The target was a TlpA family protein disulfide reductase from Sphaerotilaceae.

Target sequence: MDGGRWSLAPARGRPVLLNFWASWCEPCRAEMPSLELLAERHAAAGLEVLAVNFRETDAAIRRFLGVMPVSLPILRDADGGAAKAFGVRMFPTTVAIGRDGRVAWSAVGEADWTGALTRPWIAALLAG

Starting nanobody binder, numbered sequentially along the chain: EVQLVESGGGLVQAGGSLRLSCVASGITIGDSALAWYRQPPGNERDWVATIHGSLIAYADSVKGRFTVSRDNAKNTLYLQMNSLEPEDTATYYCWDSENDIWGQGTLVTVSS

Modelled complex:
């Protein structure tokens, strides 16, 4: 995984959630289960949920996964370039990218991604 | 009874600023999931921003220009709108998602 080479091609036509996280971030860890359920719930609709790790080594990430397994694809933002490109300054931050490849919305802070508050945001993302 | 009352709308020139207020009664907004929506003339109501605890989310079209906040002592939700554009012209509503209650709306008109 190379954070500087990662790109979202609009031609893919799939909505994407980028969840920026770090192992030392308790709210990031707290919301992971609901993100996993969201990804499973909407996989058939094409939703892609990617866990973007902020500047941690492979060894640190593997150590964390040994304690708390995460089923989402994990991308490494080893130099922080992806976080900078999306204006991410706090964790967790979730950035929603529509099927057209454009950012649709962003959320800073822990959320219940299976709850009623986020449901309209997800529905809008999937429709567009 | 639960009520939300918006105020602060008006006519402003492009590039200007307004602060909208939404005063709540019958609930304590400090624990509530609250949002701002807007309805441009002739269009459907669009989500603008949400605040719930530490969670803050913005539609991309307003990020960096609008700031949602609240004052628990005054039981009031705010939307600070900066760098206003004619496209921001709309009736703005506050919404309490837990009780499914909307305010009456406050009109913002941004002239060129």
């Amino acid at each position: 995984m190379d954070g500087g080479r990662w790109s979202l091609a609009p031609a893919r036509g799939r909505p994407v959630l980028l969840n920026f996280w770090a192992s030392w971030c308790e709210p990031c860890r707290a919301e992971m289960p609901s993100l996993e359920l969201l990804a499973e719930r909407h996989a058939a609709a094409g939703l892609e949920v990617l866990a973007v790790n902020f500047r941690e080594t492979d060894a640190a990430i593997r150590r964390f996964l040994g304690v708390m397994p995460v089923s989402l694809p994990i991308l490494r933002d080893a130099d922080g370039g992806a976080a900078k490109a999306f204006g991410v300054r706090m964790f967790p931050t979730t950035v929603a990218i529509g099927r057209d490849g454009r950012v649709a919305w962003s959320a800073v802070g822990e959320a219940d991604w299976t709850g009623a508050l986020t449901r309209p945001w997800i529905a809008a993302l999937l429709a567009g | 009874e639960v009520q939300l009352v918006e105020s602060g709308g008006g006519l402003v020139q492009a590039g200007g600023s307004l602060r909208l207020s939404c005063v709540a009664s019958g609930i304590t907004i400090g624990d509530s999931a609250l949002a701002w929506y807007r309805q441009p003339p002739g269009n459907e109501r669009d989500w603008v921003a949400t605040i719930h605890g530490s969670l803050i989310a913005y539609a991309d079209s307003v990020k960096g220009r609008f700031t949602v906040s609240r004052d628990n002592a005054k039981n009031t939700l705010y939307l600070q709108m900066n760098s206003l554009e004619p496209e921001d012209t709309a009736t703005y509503y506050c919404w309490d998602s837990e009780n499914d209650i909307w305010g009456q709306g406050t009109l913002v008109t941004v002239s060129s």

All structures and outcomes here were computed, and none rests on a binding measurement.

The S97F mutant was predicted to bind the target less avidly than the incumbent, at this point the starting design. Ser97, in the binder's CDR3, had only grazed Leu117 on a target helix. With phenylalanine there, the complex could not be placed reliably, so no new contacts could be read. The large, wholly nonpolar ring may have fitted poorly beside the helix.

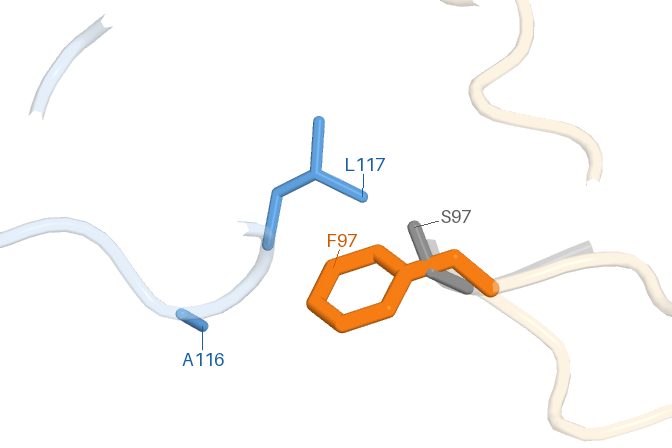
S97F near target Ala116 and Leu117, with the old side chain in gray, the new one in orange and target residues in blue. Only one of the repeated predictions is pictured each time, with dashes for its possible hydrogen bonds; only those that persist from model to model count as bonds in the text.

With I56V, the binder ranked below the incumbent in predicted binding. Ile56, in CDR2, had formed a backbone-to-backbone hydrogen bond with Val108 on a target strand, whereas the mutant's position on the target was uncertain. Valine offers the same backbone groups, so that bond did not explain the cost of removing one carbon. Ile56 was kept.

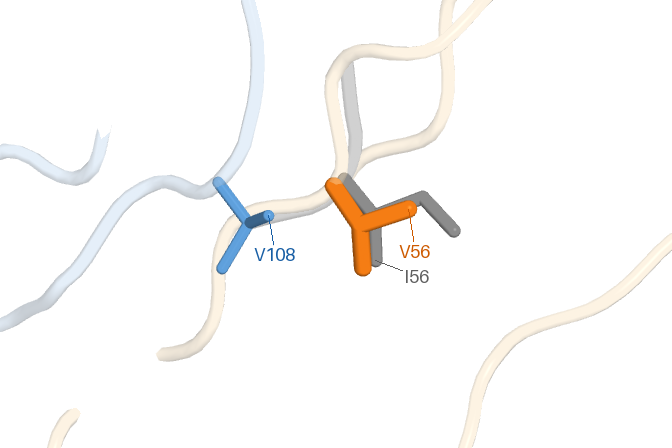
The I56V mutation beside target Val108.

Put simply, S54K made the modelled binder stick less tightly. Ser54, in CDR2, had lain at the fringe of target Val108, Gly109 and Glu110. A lysine near a glutamate could in principle form a salt bridge, but the mutant gave no dependable binding geometry to support one. Ser54 stayed.

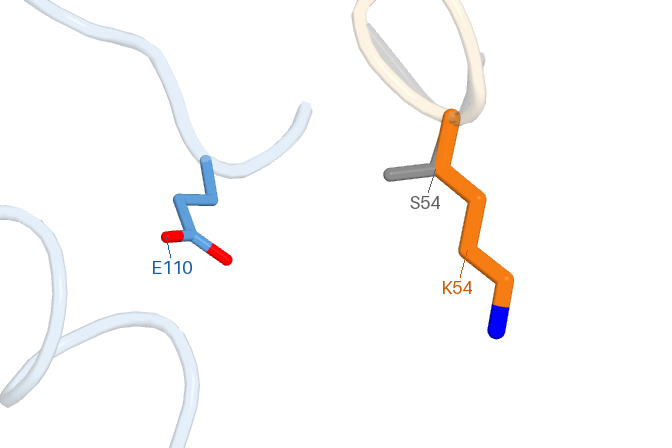
The S54K mutation beside target Glu110.

The verdict on Y58L was reduced predicted binding. The backbone of CDR2 residue Tyr58 had hydrogen-bonded to the backbone of Ser106, on the same target strand as Val108. The leucine mutant could not be docked with confidence. Since the original contact did not involve the side chain, the cause was unclear, though a purely nonpolar group may have been unwelcome here.

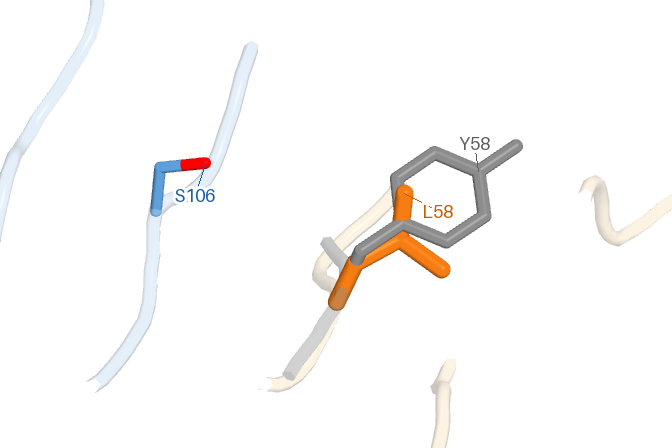
The Y58L mutation beside target Ser106.

The A57W mutant was expected to bind far less avidly than the incumbent. Ala57, in CDR2, had nestled against target Ala107 and Trp121, between the binder residues that hydrogen-bonded to the strand. No trustworthy arrangement emerged for the mutant. An indole probably could not fit where a methyl group had sat, and may have forced the backbones apart.

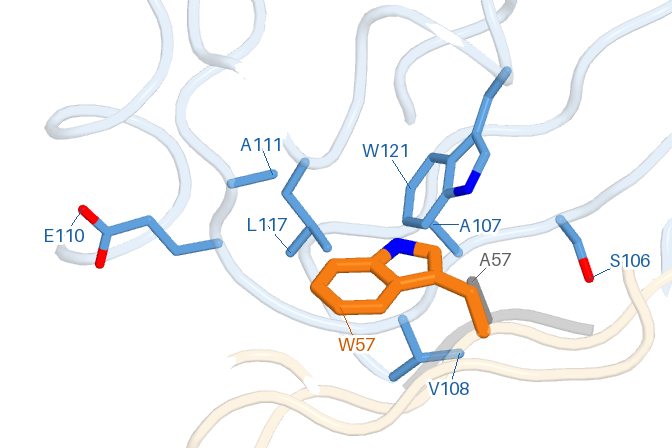
A57W laid onto the earlier design's pose, among target Ser106, Ala107, Val108, Glu110, Ala111, Leu117 and Trp121.

With Y58K, the binder ranked above the incumbent in predicted binding. Lys58 preserved the backbone hydrogen bond to target Ser106. Nearby, the binder's framework residue Lys63 gave up its own hydrogen bond to Ser106 and formed one with the backbone of target Phe86. That rearrangement may have helped, and the contrast with leucine suggested that position 58 suited a side chain with a polar end. Y58K was carried forward.

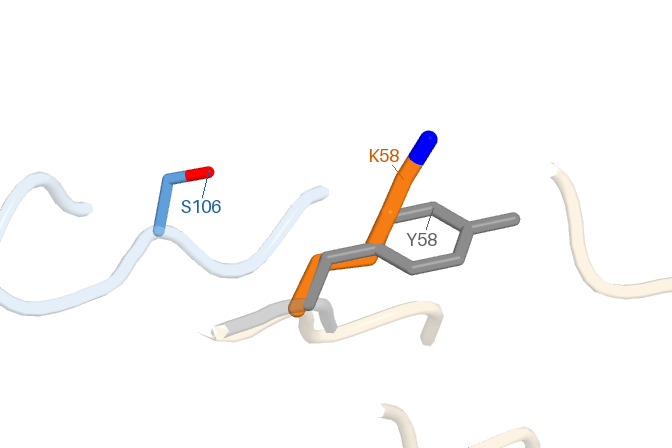
The Y58K mutation beside target Ser106.

In the prediction, A57F made the binder stick much less tightly. The close fit of Ala57 against target Ala107 and Trp121 gave way to a complex with no well-defined orientation. Phenylalanine is smaller than tryptophan, but its rigid ring was presumably still too much for the gap between the target's strand and helix.

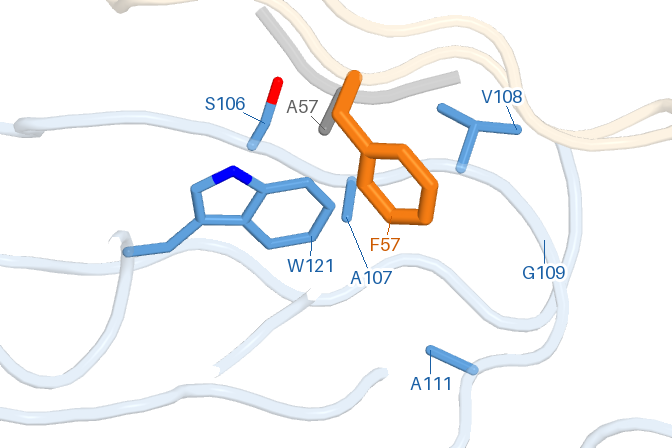
A57F laid onto the earlier design's pose, with target Ser106, Ala107, Val108, Gly109, Ala111 and Trp121.

The computed verdict on S97H was improved binding. Where the binder's serine had only skimmed target Leu117, histidine rested against both Ala116 and Leu117, giving CDR3 a real hold on the helix. Imidazole is flat like the phenylalanine ring tried earlier, but smaller and polar, so it may have covered these residues while tolerating water at its edge. The incumbent now carried Y58K/S97H.

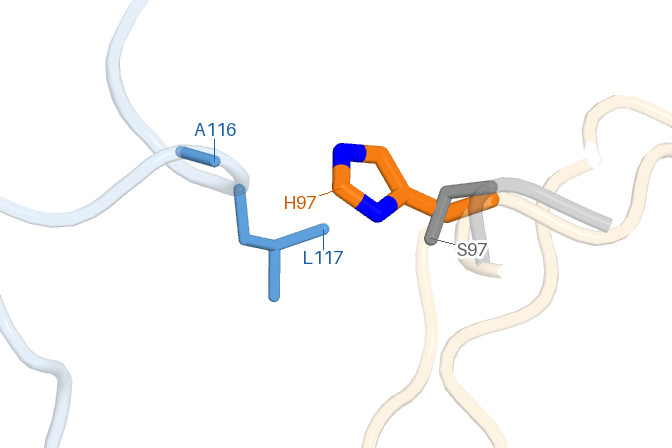
The S97H mutation beside target Ala116 and Leu117.

The T50S mutant was predicted to bind far less avidly than the incumbent. Thr50, in CDR2, had leaned on target Trp121, and serine still did, so the contacts alone did not explain so large a drop. The mutation removed a methyl group while keeping the hydroxyl, which suggested that the methyl filled space near the indole or steadied the binder's own strand. Thr50 was retained.

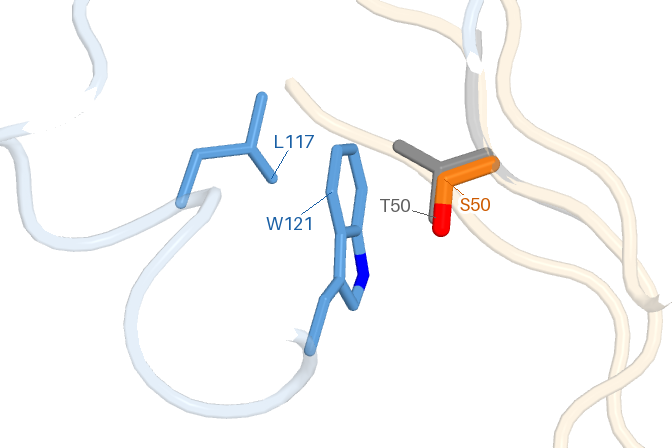
The T50S mutation beside target Leu117 and Trp121.

With H97I, the binder ranked below the incumbent in modelled binding. The CDR3 histidine had covered target Ala116 and Leu117, but isoleucine only brushed Leu117, and Ala33 in the binder's CDR1 lost its contact with that leucine too. Together with the phenylalanine result, this implied that shape and polarity mattered more here than hydrophobicity. His97 stayed.

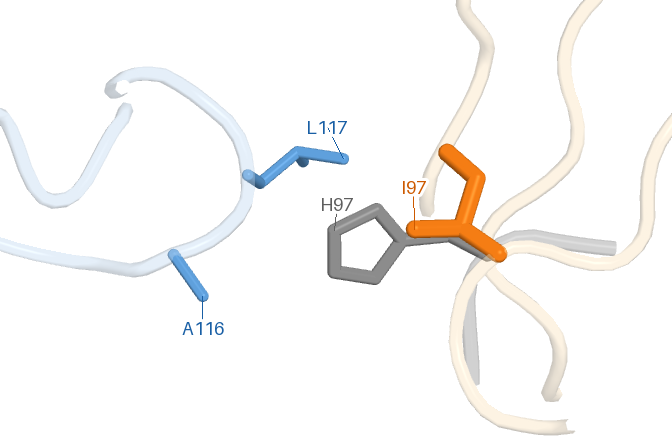
The H97I mutation beside target Ala116 and Leu117.

Put simply, A59V made the modelled binder stick more tightly. At this CDR2 position, alanine and valine alike made only glancing contact with Ala104 and Trp105 on the target strand, so the contacts did not account for the gain. Valine's branched side chain favors an extended backbone and may have stiffened the segment that paired with the target. The incumbent became Y58K/A59V/S97H.

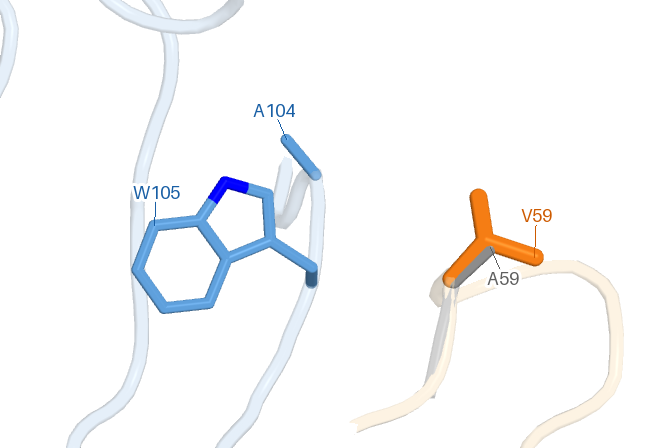
The A59V mutation beside target Ala104 and Trp105.

The verdict on T50N was sharply reduced predicted binding. In this incumbent, the binder's Thr50 touched both target Leu117 and Trp121. Asparagine stayed against Trp121 and even hydrogen-bonded to it, but no longer reached Leu117. The new bond apparently could not pay for placing an amide on a nonpolar patch. Like serine, asparagine lacked threonine's methyl group and branching next to the backbone.

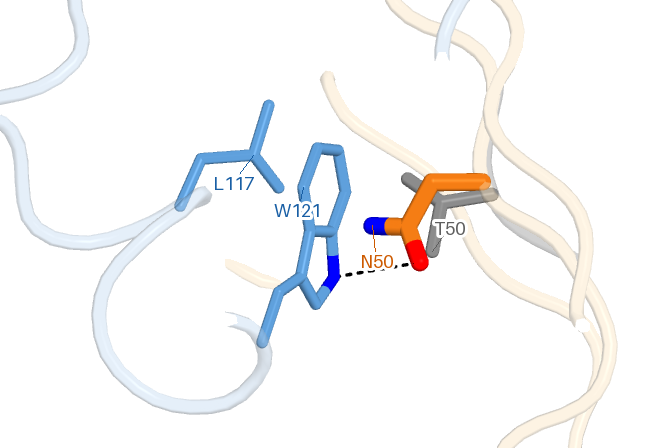
The T50N mutation beside target Leu117 and Trp121.

The S54D mutant was expected to bind about as avidly as the incumbent. Aspartate, like the serine it replaced in CDR2, had only marginal contact with target Val108 and Gly109. This peripheral position seemed to accept a short polar residue, even a charged one, although the long, positive lysine had fared worse. The mutation was not adopted.

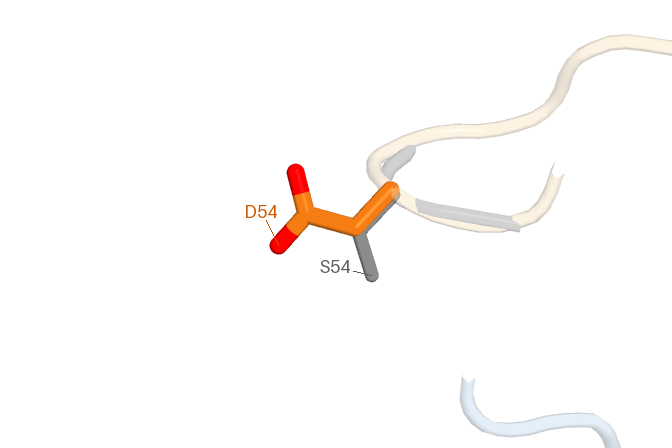
The S54D mutation, with no target residue close enough to be drawn.

With L55E, the binder ranked far below the incumbent in predicted binding. Leu55, in CDR2, had lain against Gly109 and Ala111 in the loop following the target strand. The mutant could not be positioned reliably. Glutamate would have brought a carboxylate onto a nonpolar spot close to target Glu110 and Asp112, so both loss of hydration and charge repulsion were plausible costs.

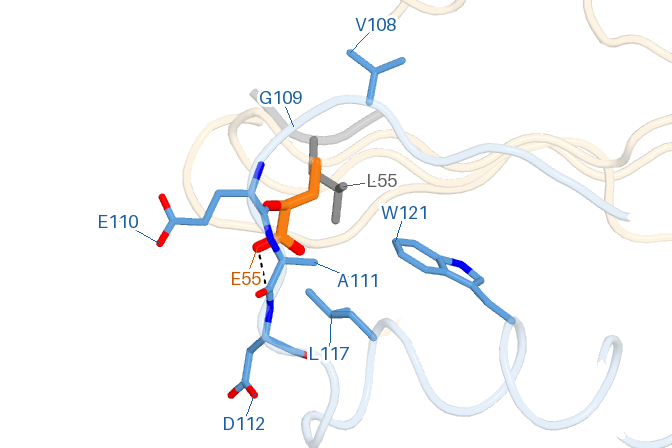
L55E among target Val108, Gly109, Glu110, Ala111, Asp112, Leu117 and Trp121.

In the model, L55Y made the binder stick much less tightly. The fit of Leu55 against target Gly109 and Ala111 was replaced by an uncertain binding mode. Tyrosine is uncharged, so repulsion could not be the whole story at this position. Its long, flat ring and hydroxyl probably matched the loop less well than a compact aliphatic group.

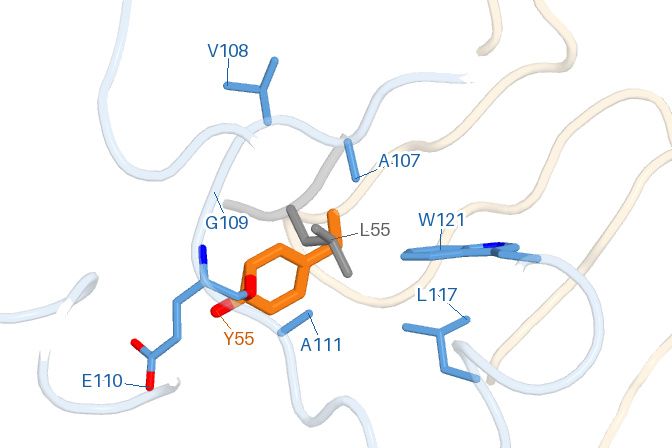
L55Y among target Ala107, Val108, Gly109, Glu110, Ala111, Leu117 and Trp121.

The computed verdict on L55N was greatly reduced binding. Again, no credible arrangement took the place of the binder leucine's contact with target Gly109 and Ala111. Asparagine branches much as leucine does but is polar, so similar shape was apparently not enough. Taken together, the substitutions pointed to a need for both moderate size and nonpolar character, and Leu55 remained.

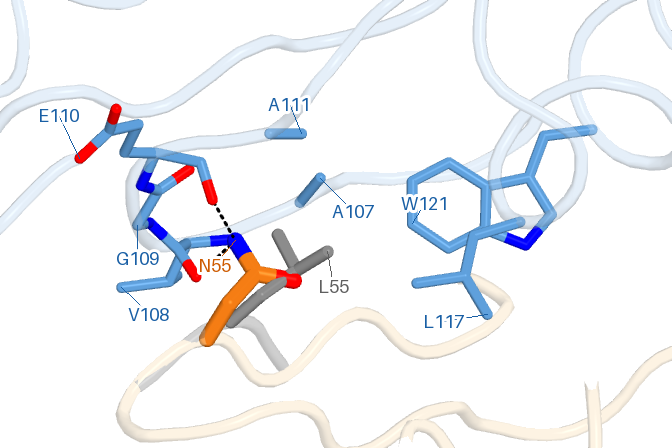
L55N among target Ala107, Val108, Gly109, Glu110, Ala111, Leu117 and Trp121.

The A57M mutant was predicted to bind far less avidly than the incumbent. Methionine kept alanine's contacts with target Ala107 and Trp121 and added Trp105, while the binder's Lys63 came against target Gly87. Elsewhere, however, binder Thr50 lost target Leu117, Leu55 lost Gly109, and His97 lost Ala116. The flexible chain seemed to find room, unlike the aromatic rings, but only by displacing the rest of the interface. Ala57 was kept.

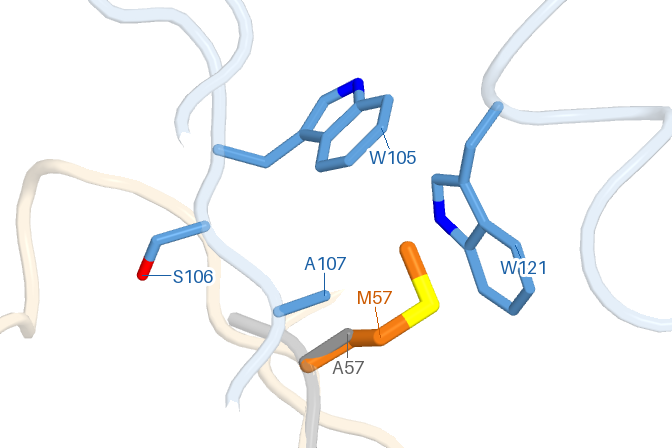
A57M among target Trp105, Ser106, Ala107 and Trp121.

The best design overall was Y58K/A59V/S97H. It ranked far above the starting nanobody in predicted binding, and its interface was modelled with confidence.

Final sequence: EVQLVESGGGLVQAGGSLRLSCVASGITIGDSALAWYRQPPGNERDWVATIHGSLIAKVDSVKGRFTVSRDNAKNTLYLQMNSLEPEDTATYYCWDHENDIWGQGTLVTVSS

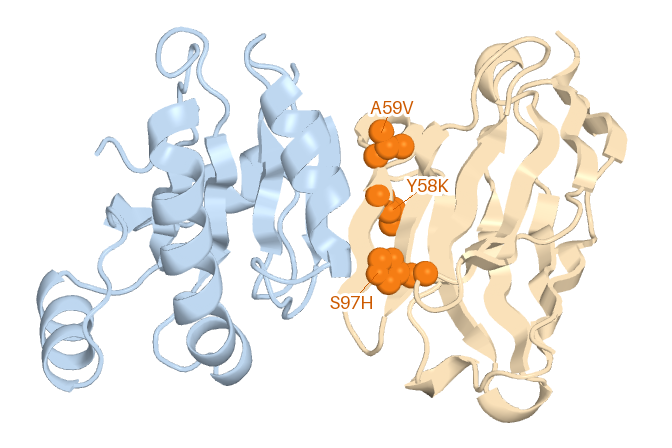
The final complex, with the target in pale blue, the binder in pale orange and the side chains that differ from the start as orange spheres.

The predictions favored a binder that ran its backbone along the target's Ala104 to Val108 strand and covered the neighboring helical residues with closely fitted side chains. Binder Ile56, Lys58 and Asp60 made backbone hydrogen bonds to target Val108, Ser106 and Ala104, respectively. Asp60 also touched target Val103, and Lys63 bonded to the backbone of target Phe86. Within this stretch, the preferred side chains were isoleucine over valine at 56, lysine over tyrosine or leucine at 58, and valine over alanine at 59.

Target Leu117 was covered by binder Ala33, Thr50, His52 and His97, and target Trp121 by Trp47, Thr50 and Ala57, with Trp47 also reaching target Trp105. Ala33, Trp47, His52, Asp60 and Lys63 were never varied, so their importance was inferred from contacts alone. The models favored a very small side chain at 57, threonine at 50, a medium aliphatic residue at 55 against the target loop, and a compact polar ring at 97, while 54 tolerated serine or aspartate. They disfavored bulk at 57, polar or aromatic replacements at 55, serine or asparagine at 50, phenylalanine or isoleucine at 97, and lysine at 54. An added contact or hydrogen bond was no guarantee of better predicted binding when the existing fit was lost to make it.